User: The target is a Chitinophagaceae protein listed as nicotinate-nucleotide adenylyltransferase, possibly just one domain of it. The site is mostly beta strands, rich in aromatic residues and arginines.

Target sequence: MKSMKLLTLLGILVSGITTDTFAQIDTLPAVTVLARNYKYLRSVNNKEAAPPVKVLQNRVASFDVKNSEYYEDDYDNYFVSFYLPQGYVLAVYDSSGTLLRTAERFRNVAIPPVVNRAVVQRFPNWGISNDVYRISYEKDGGQQMMYKLLLMNGSKRMRVKINEKGEFMD

Starting 85-residue minibinder: SVLEEVAEDAIARGLSFEEIEAEVTAAFLKLAAYAQKHRPFDEQVELAYKLSDQKDELYEKYPGLEPSDYEAPFVYPSNEDDEDE

Modelled complex:
């Protein structure tokens, strides 16, 4: 049955490439979040995060691996990946559907005002050219959130790391 | 880099920017799916981050190249005790 799982994944891959359905971020019906995965949403909560980040995080929290067509009783873990044009979440669920770990990366998503203000205050005359937002979560290990920013001033370039609270990191 | 080689080959074949993006994205997803099937989670993450950085460099190098739209989930069950390498 292992080859059937790979074939199903490839089928989903092809279908997902041809669809642009993320546009309903603000108009989607309420998504049922599984009680076992509320801890994840609370842990990675960033009220000022860009909408695509919140949409994808809600999909991760609501994914019901036990009721998925890929579920088999003899697997310990399920590796699940979730994609939007702006980024992705790689996730690990156990056989009960409990989310164990995530790694998330989003490109050029909107920067929280607190982060933007901190950059302007510390680096006057520099503009943000690019951002990468990374989040990691571990059920019993907490979370980390970080923006990697490319700053530009004319021909000068500088990369900085700053968390969601506007605190610079080394 | 792997994705740079994919892009350069597609350019040499005269493909449009949309076709080049599709091939780069397909290569990314194929490699990510392979790692998802065969490697521990930390290695899957490291590869995904590395490939994502390569894609970002391509978008900087070729301004007409834009990210394609796609969605999933992609599901791959695993037993971390993989006895048969």
């Amino acid at each position: 049955m292992k080859s059937m799982k790979l074939l199903t994944l490839l089928g989903i891959l092809v279908s997902g490439i041809t669809t642009d359905t993320f546009a309903q971020i603000d108009t989607l019906p309420a998504v049922t979040v599984l009680a076992r995965n509320y801890k994840y949403l609370r842990s990675v909560n960033n009220k000022e995060a860009a909408p695509p980040v919140k949409v994808l995080q809600n999909r991760v929290a609501s994914f019901d691996v036990k009721n998925s067509e890929y579920y088999e009783d003899d697997y310990d873990n399920y590796f699940v990946s979730f994609y939007l044009p702006q980024g992705y979440v790689l996730a690990v669920y156990d056989s009960s559907g409990t989310l164990l770990r995530t790694a998330e990366r989003f490109r050029n998503v909107a920067i929280p005002p607190v982060v933007n203000r901190a950059v302007v205050q510390r680096f006057p005359n520099w503009g943000i050219s690019n951002d990468v937002y990374r989040i990691s979560y571990e059920k019993d290990g907490g979370q980390q959130m970080m923006y990697k920013l490319l700053l530009m001033n004319g021909s000068k370039r500088m990369r900085v790391k700053i968390n969601e609270k506007g605190e610079f990191m080394d | 880099s792997v994705l740079e080689e994919v892009a350069e080959d597609a350019i040499a074949r005269g493909l449009s920017f949309e076709e080049i993006e599709a091939e780069v994205t397909a290569a990314f997803l194929k490699l990510a799916a392979y790692a998802q099937k065969h490697r521990p989670f930390d290695e899957q993450v490291e590869l995904a981050y590395k490939l994502s950085d390569q894609k970002d460099e391509l978008y900087e190098k070729y301004p007409g190249l834009e990210p394609s739209d796609y969605e999933a989930p992609f599901v791959y069950p695993s037993n971390e005790d993989d006895e048969d390498e």

How does the binder sit there?

Model: Its third helix lies across the strands, and its own strand pairs with the target's around F79. All structures and binding outcomes here are model predictions, not measurements. Each mutant is compared with the parent, the best design so far.

User: Binder K55, in helix 3, has no lasting target contact. Is K55->Y a stronger binder?

Model: No, it's predicted to be far weaker. The model can't place this mutant confidently, and the contacts don't explain why.

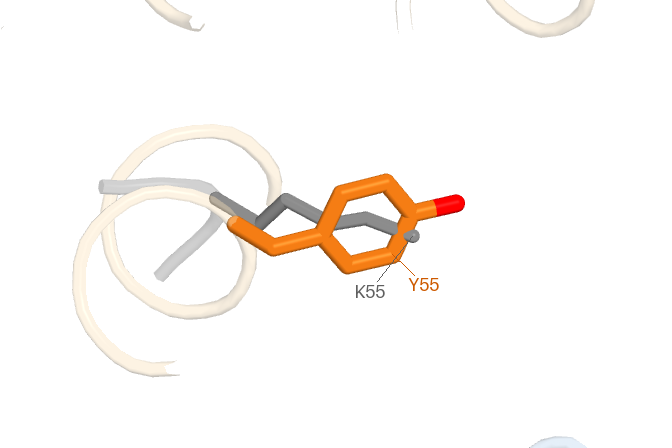
K55->Y on the parent's pose, with no target residue near enough to draw; close-ups show old side chains gray, new ones orange and target residues blue. Only one of the repeated predictions is pictured each time, with dashes for its possible hydrogen bonds; only those that persist from model to model count as bonds in the text.

User: Binder S52, in helix 3, hydrogen-bonds to target Y88 and rests against R105. Does S52->N improve binding?

Model: No, predicted binding is far worse. Asparagine keeps both partners, but the binder shifts and loses contacts with target Y83 and R107. The spot may be too tight for the longer side chain.

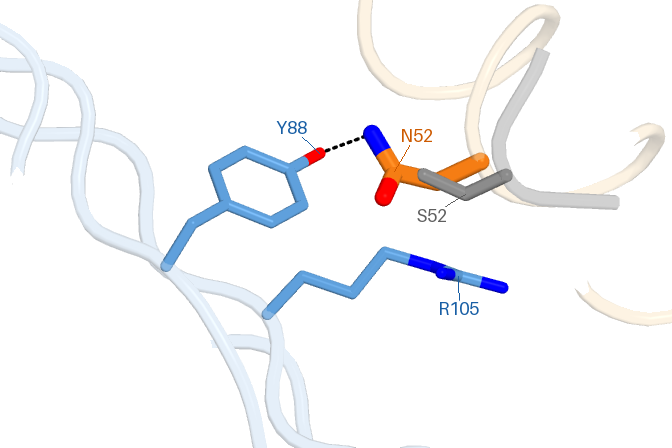
S52->N with target Y88 and R105.

User: In helix 3, binder Q44 touches target F79, while A48 nestles against target Y88 and hydrogen-bonds to it through the backbone. What happens with Q44->R plus A48->E?

Model: Binding likely goes down. The glutamate gains a hydrogen bond to target Y83, but the arginine only grazes F79, S81 and L90, and the pose moves. Charges may suit this largely hydrophobic patch poorly, though either swap could be responsible.

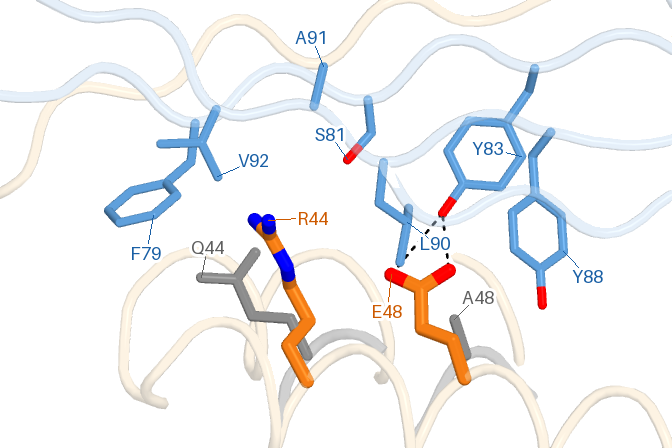
Q44->R and A48->E with target F79, Y83, Y88 and L90.

User: Binder A22, in helix 2, makes no steady target contact. Is A22->E stronger?

Model: No, it's predicted to bind about as well. The pose shifts, but glutamate also stays clear of the target, probably leaving its charge little to affect. The parent stays.

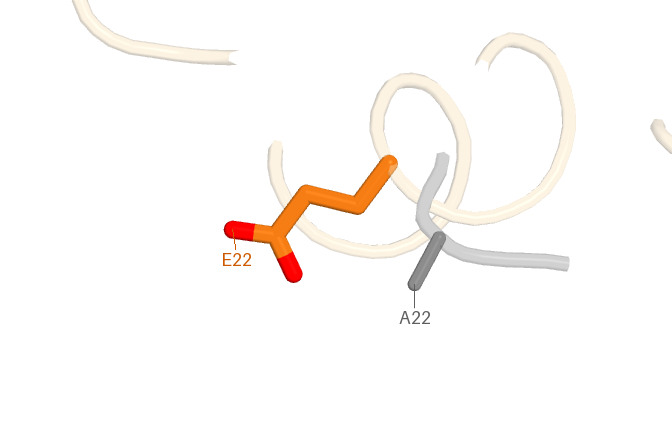
A22->E, with no target residue near enough to draw.

User: Binder L29, in helix 2, leans on target Y83, and loop residue R39 brushes target F79. Do L29->A and R39->G improve binding?

Model: No, modelled binding is far worse. Neither replacement holds a contact, and binder F28 also leaves target Y83 as the pose changes. Lost hydrophobic cover or a floppier loop could explain it.

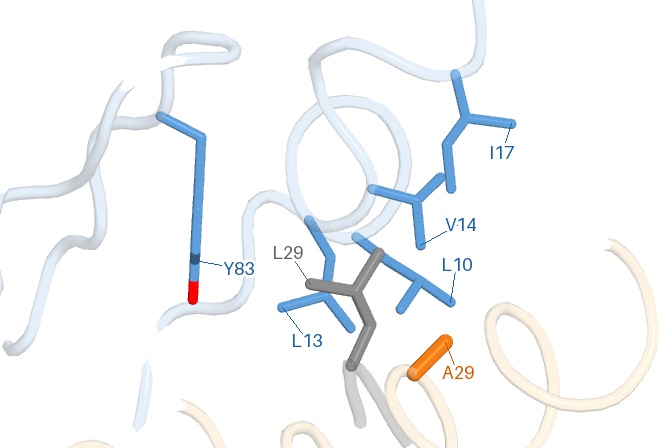
L29->A with target L10, V14 and Y83.

User: Binder E80, in the tail after the strand, lies against target N77. What happens with E80->L?

Model: Binding likely goes up, so this becomes the parent. Leucine only skims target F79, but binder S78 gains a backbone hydrogen bond with target D76, and binder D81 no longer sits close to that like charge. A less acidic tail may settle better beside the aspartate.

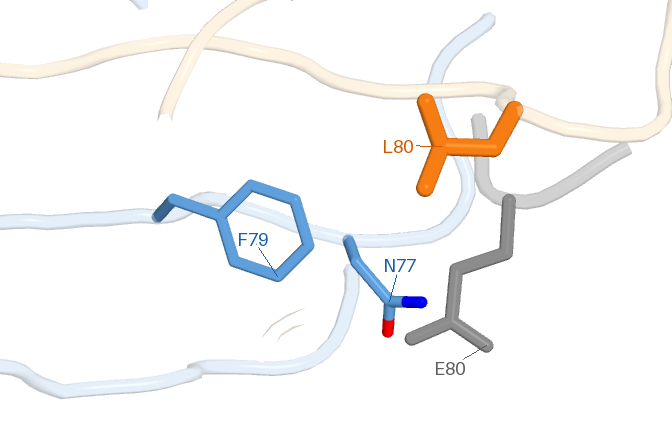
E80->L with target N77 and F79.

User: Binder A48 sits against target Y88, and the binder's loop residue Y70 touches target Y83. Is A48->W with Y70->L stronger?

Model: No, it's predicted to be weaker. Tryptophan reaches target Y83, Y88 and L90, and leucine still touches Y83, but binder F28 loses that ring. The bulky tryptophan may crowd its neighbors, though neither swap is isolated.

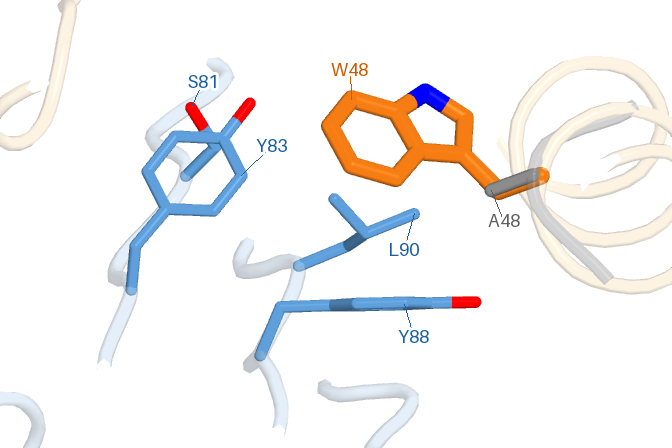
A48->W with target S81, Y83, Y88 and L90.

User: Binder F41, in helix 3, contacts target F79, L90 to V92, and R101 to A103, while binder Q44 touches F79. Do F41->N and Q44->N improve binding?

Model: No, computed binding is far worse. Neither asparagine keeps a contact, the pose moves, and binder D42 loses its salt bridge to target R101. Small polar side chains probably can't replace the ring's broad hydrophobic surface.

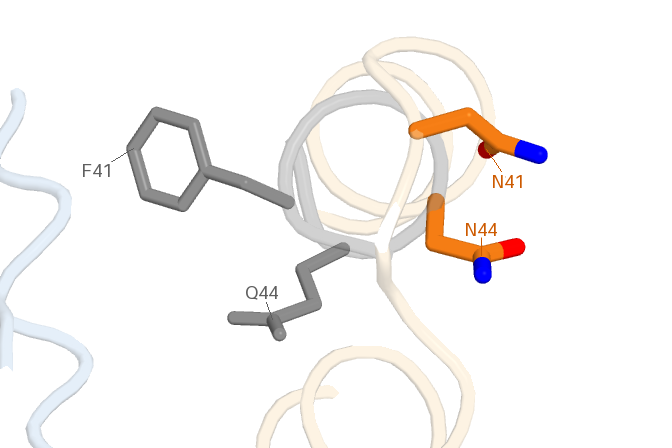
F41->N and Q44->N, with the parent laid onto the new pose and no target residue near enough to draw.

User: Binder F28, in helix 2, meets target Y83, and binder Y49, in helix 3, lies along target R105 and R134. What happens with F28->M plus Y49->I?

Model: Binding likely drops sharply. Methionine still touches target Y83 and isoleucine R105, but the R134 contact is gone. Flat rings may fit against tyrosine and arginine better, though either loss could dominate.

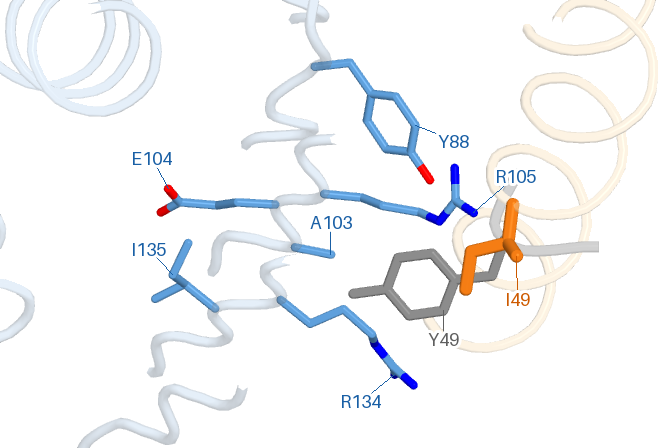
Y49->I with target Y88, R105 and R134.

User: Binder A32, in helix 2, only just reaches target Y83. Is A32->K stronger?

Model: No, the prediction is weaker. Lysine hydrogen-bonds to target S81 and Y83 and touches L90, but binder F41 loses target F79. Partly burying a charge may cost more than those bonds return.

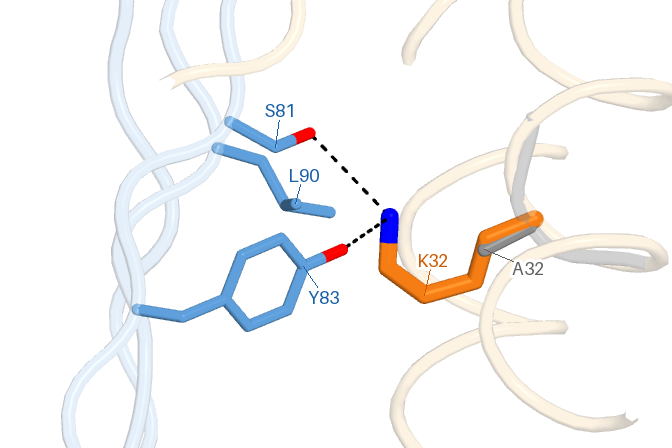
A32->K with target S81, Y83 and L90, the parent laid onto the new pose.

User: Binder P77, in the strand, rests on target Y75 and Y78. Does P77->V improve binding?

Model: No, predicted binding stays about the same. The pose shifts and valine meets target Y70 and V80 instead, apparently trading one hydrophobic contact area for another. The parent keeps proline.

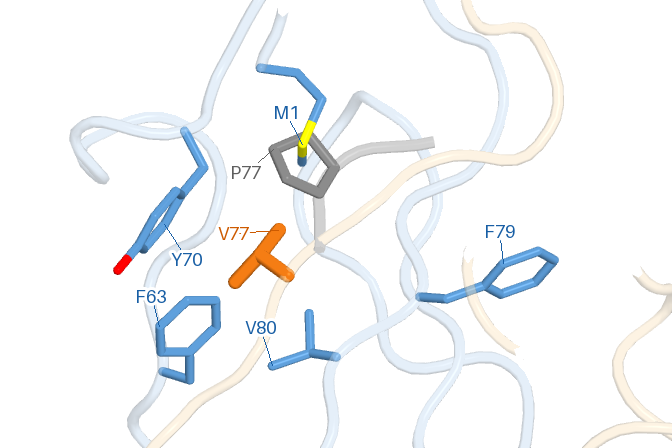
P77->V with target F63, Y70 and V80, the parent laid onto the new pose.

User: Binder Q44 touches target F79, and binder loop residue S68 grazes target P85. What happens with Q44->W plus S68->E?

Model: Binding likely stays put, and neither swap is kept. Tryptophan spreads over target F79, S81 and L90, while glutamate finds no partner. The binder's loop loses contacts with target P85 and Y83, which may offset any gain.

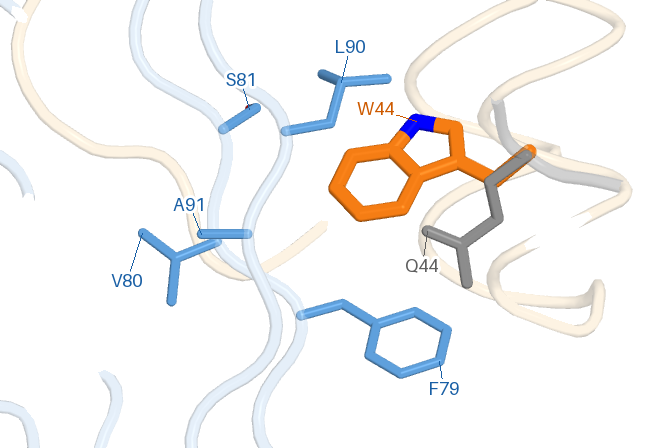
Q44->W with target F79, S81 and L90.

User: Binder E60, in helix 3, hydrogen-bonds to target N130. Binder N79, in the tail, touches target Y75 and bonds to the backbone of D76. Is E60->H with N79->Y stronger?

Model: No, it's expected to be weaker. Histidine bonds to target R157 instead, tyrosine holds no contact, and binder S78 loses its backbone bond with target D76. Asparagine's amide may help pin the strand's end, though the other swap could also matter.

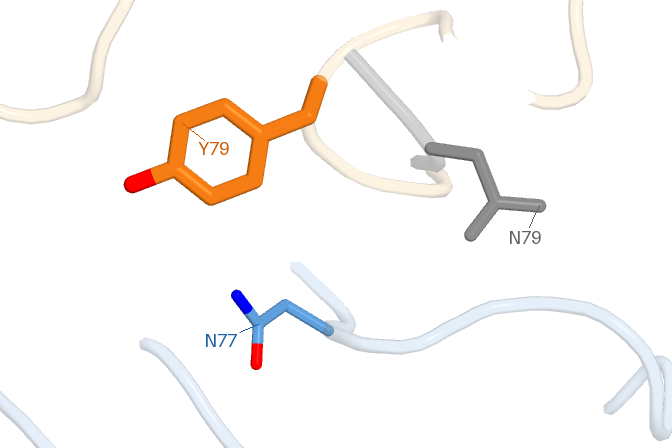
N79->Y with target N77, the parent laid onto the new pose.

User: Binder D56, in helix 3, forms salt bridges with target R105 and R107. Does D56->S improve binding?

Model: No, predicted binding is far worse. Serine still touches target R107, but the salt bridges vanish and the binder shifts. This lone swap suggests those arginines need a negative partner here.

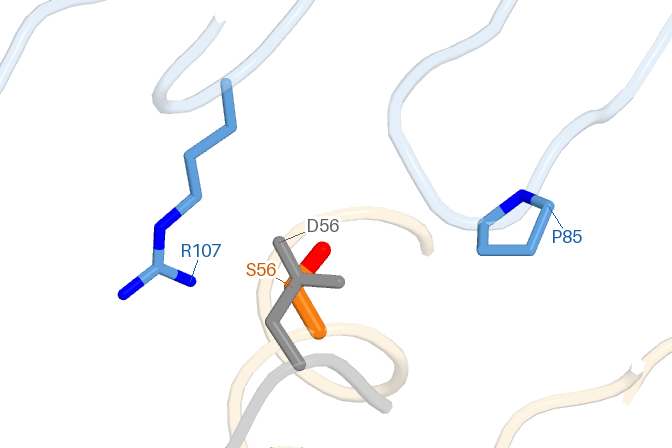
D56->S with target P85 and R107, the parent laid onto the new pose.

User: Binder F41 covers the patch around target F79 and V92, and binder A48 adjoins target Y88. What happens with F41->L plus A48->L?

Model: Binding likely falls steeply. In a shifted pose, L41 reaches only target R101, and L48 trades target Y88 for L90. Hydrophobicity alone seems insufficient: leucine may be too small at 41, too large at 48, or both.

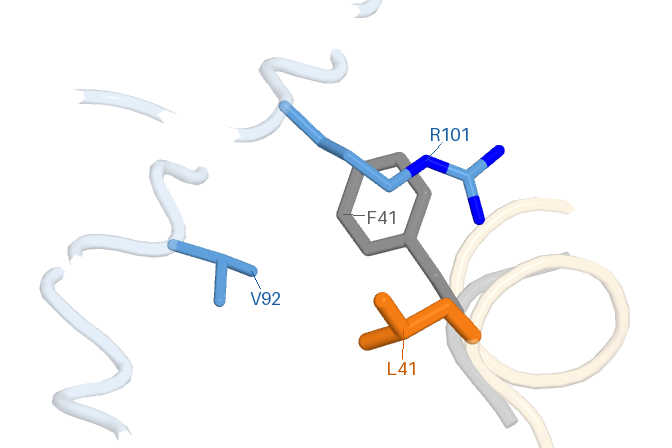
F41->L with target V92 and R101, the parent laid onto the new pose.

User: Binder A32 is just within reach of target Y83, and binder P73, in the strand, contacts target F63 and F82. Is A32->L with P73->M stronger?

Model: Yes, it's predicted to be stronger, and both swaps are kept. Leucine settles against target Y83 without lysine's charge, and methionine keeps both phenylalanines. As the pose shifts, binder A72 gains a backbone bond with target Y83, and binder E71 a salt bridge with target R59. Removing proline may let the strand pair further, but neither swap can take sole credit.

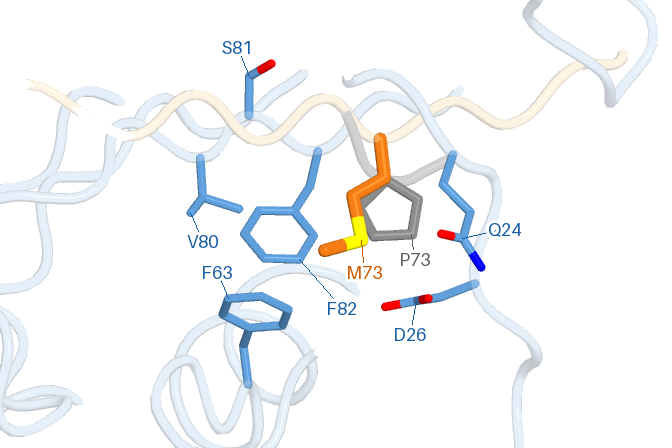
P73->M with target F63, V80 and F82.

User: Which design is best overall?

Model: The one carrying E80->L, A32->L and P73->M. It's predicted to bind better than the start, with a confidently modelled interface.

Its sequence: SVLEEVAEDAIARGLSFEEIEAEVTAAFLKLLAYAQKHRPFDEQVELAYKLSDQKDELYEKYPGLEPSDYEAMFVYPSNLDDEDE

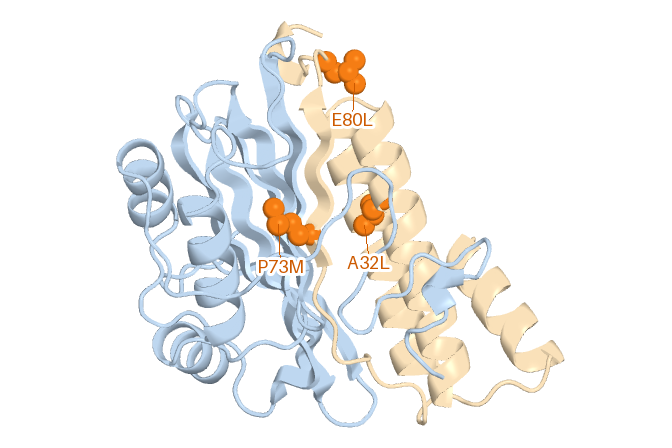
The final complex, target pale blue and binder pale orange, with side chains changed from the start as orange spheres.

User: So what does this target want from a binder?

Model: The predictions favor an aromatic ring at binder 41, over target F79, L90 and V92, and hydrophobic side chains at binder 28, 29 and 32, around target Y83. They favor small residues at binder 48 and 52 beside target Y88, and a ring at binder 49 along target R105 and R134. Much of that rests on paired swaps, so it is tentative.

Target R105 and R107 call for an acid at binder 56, with binder D53 also bridging to R105 and D42 to R101. The binder's strand should pair from 72 to 78, with a hydrophobic side chain at 73 and asparagine just beyond at 79.

The predictions argue against glutamate at binder 80, lysine at 32, and tyrosine at 55, even though K55 has no steady contact. Extra contacts from a larger side chain are no guarantee of better predicted binding, especially when neighboring residues lose theirs.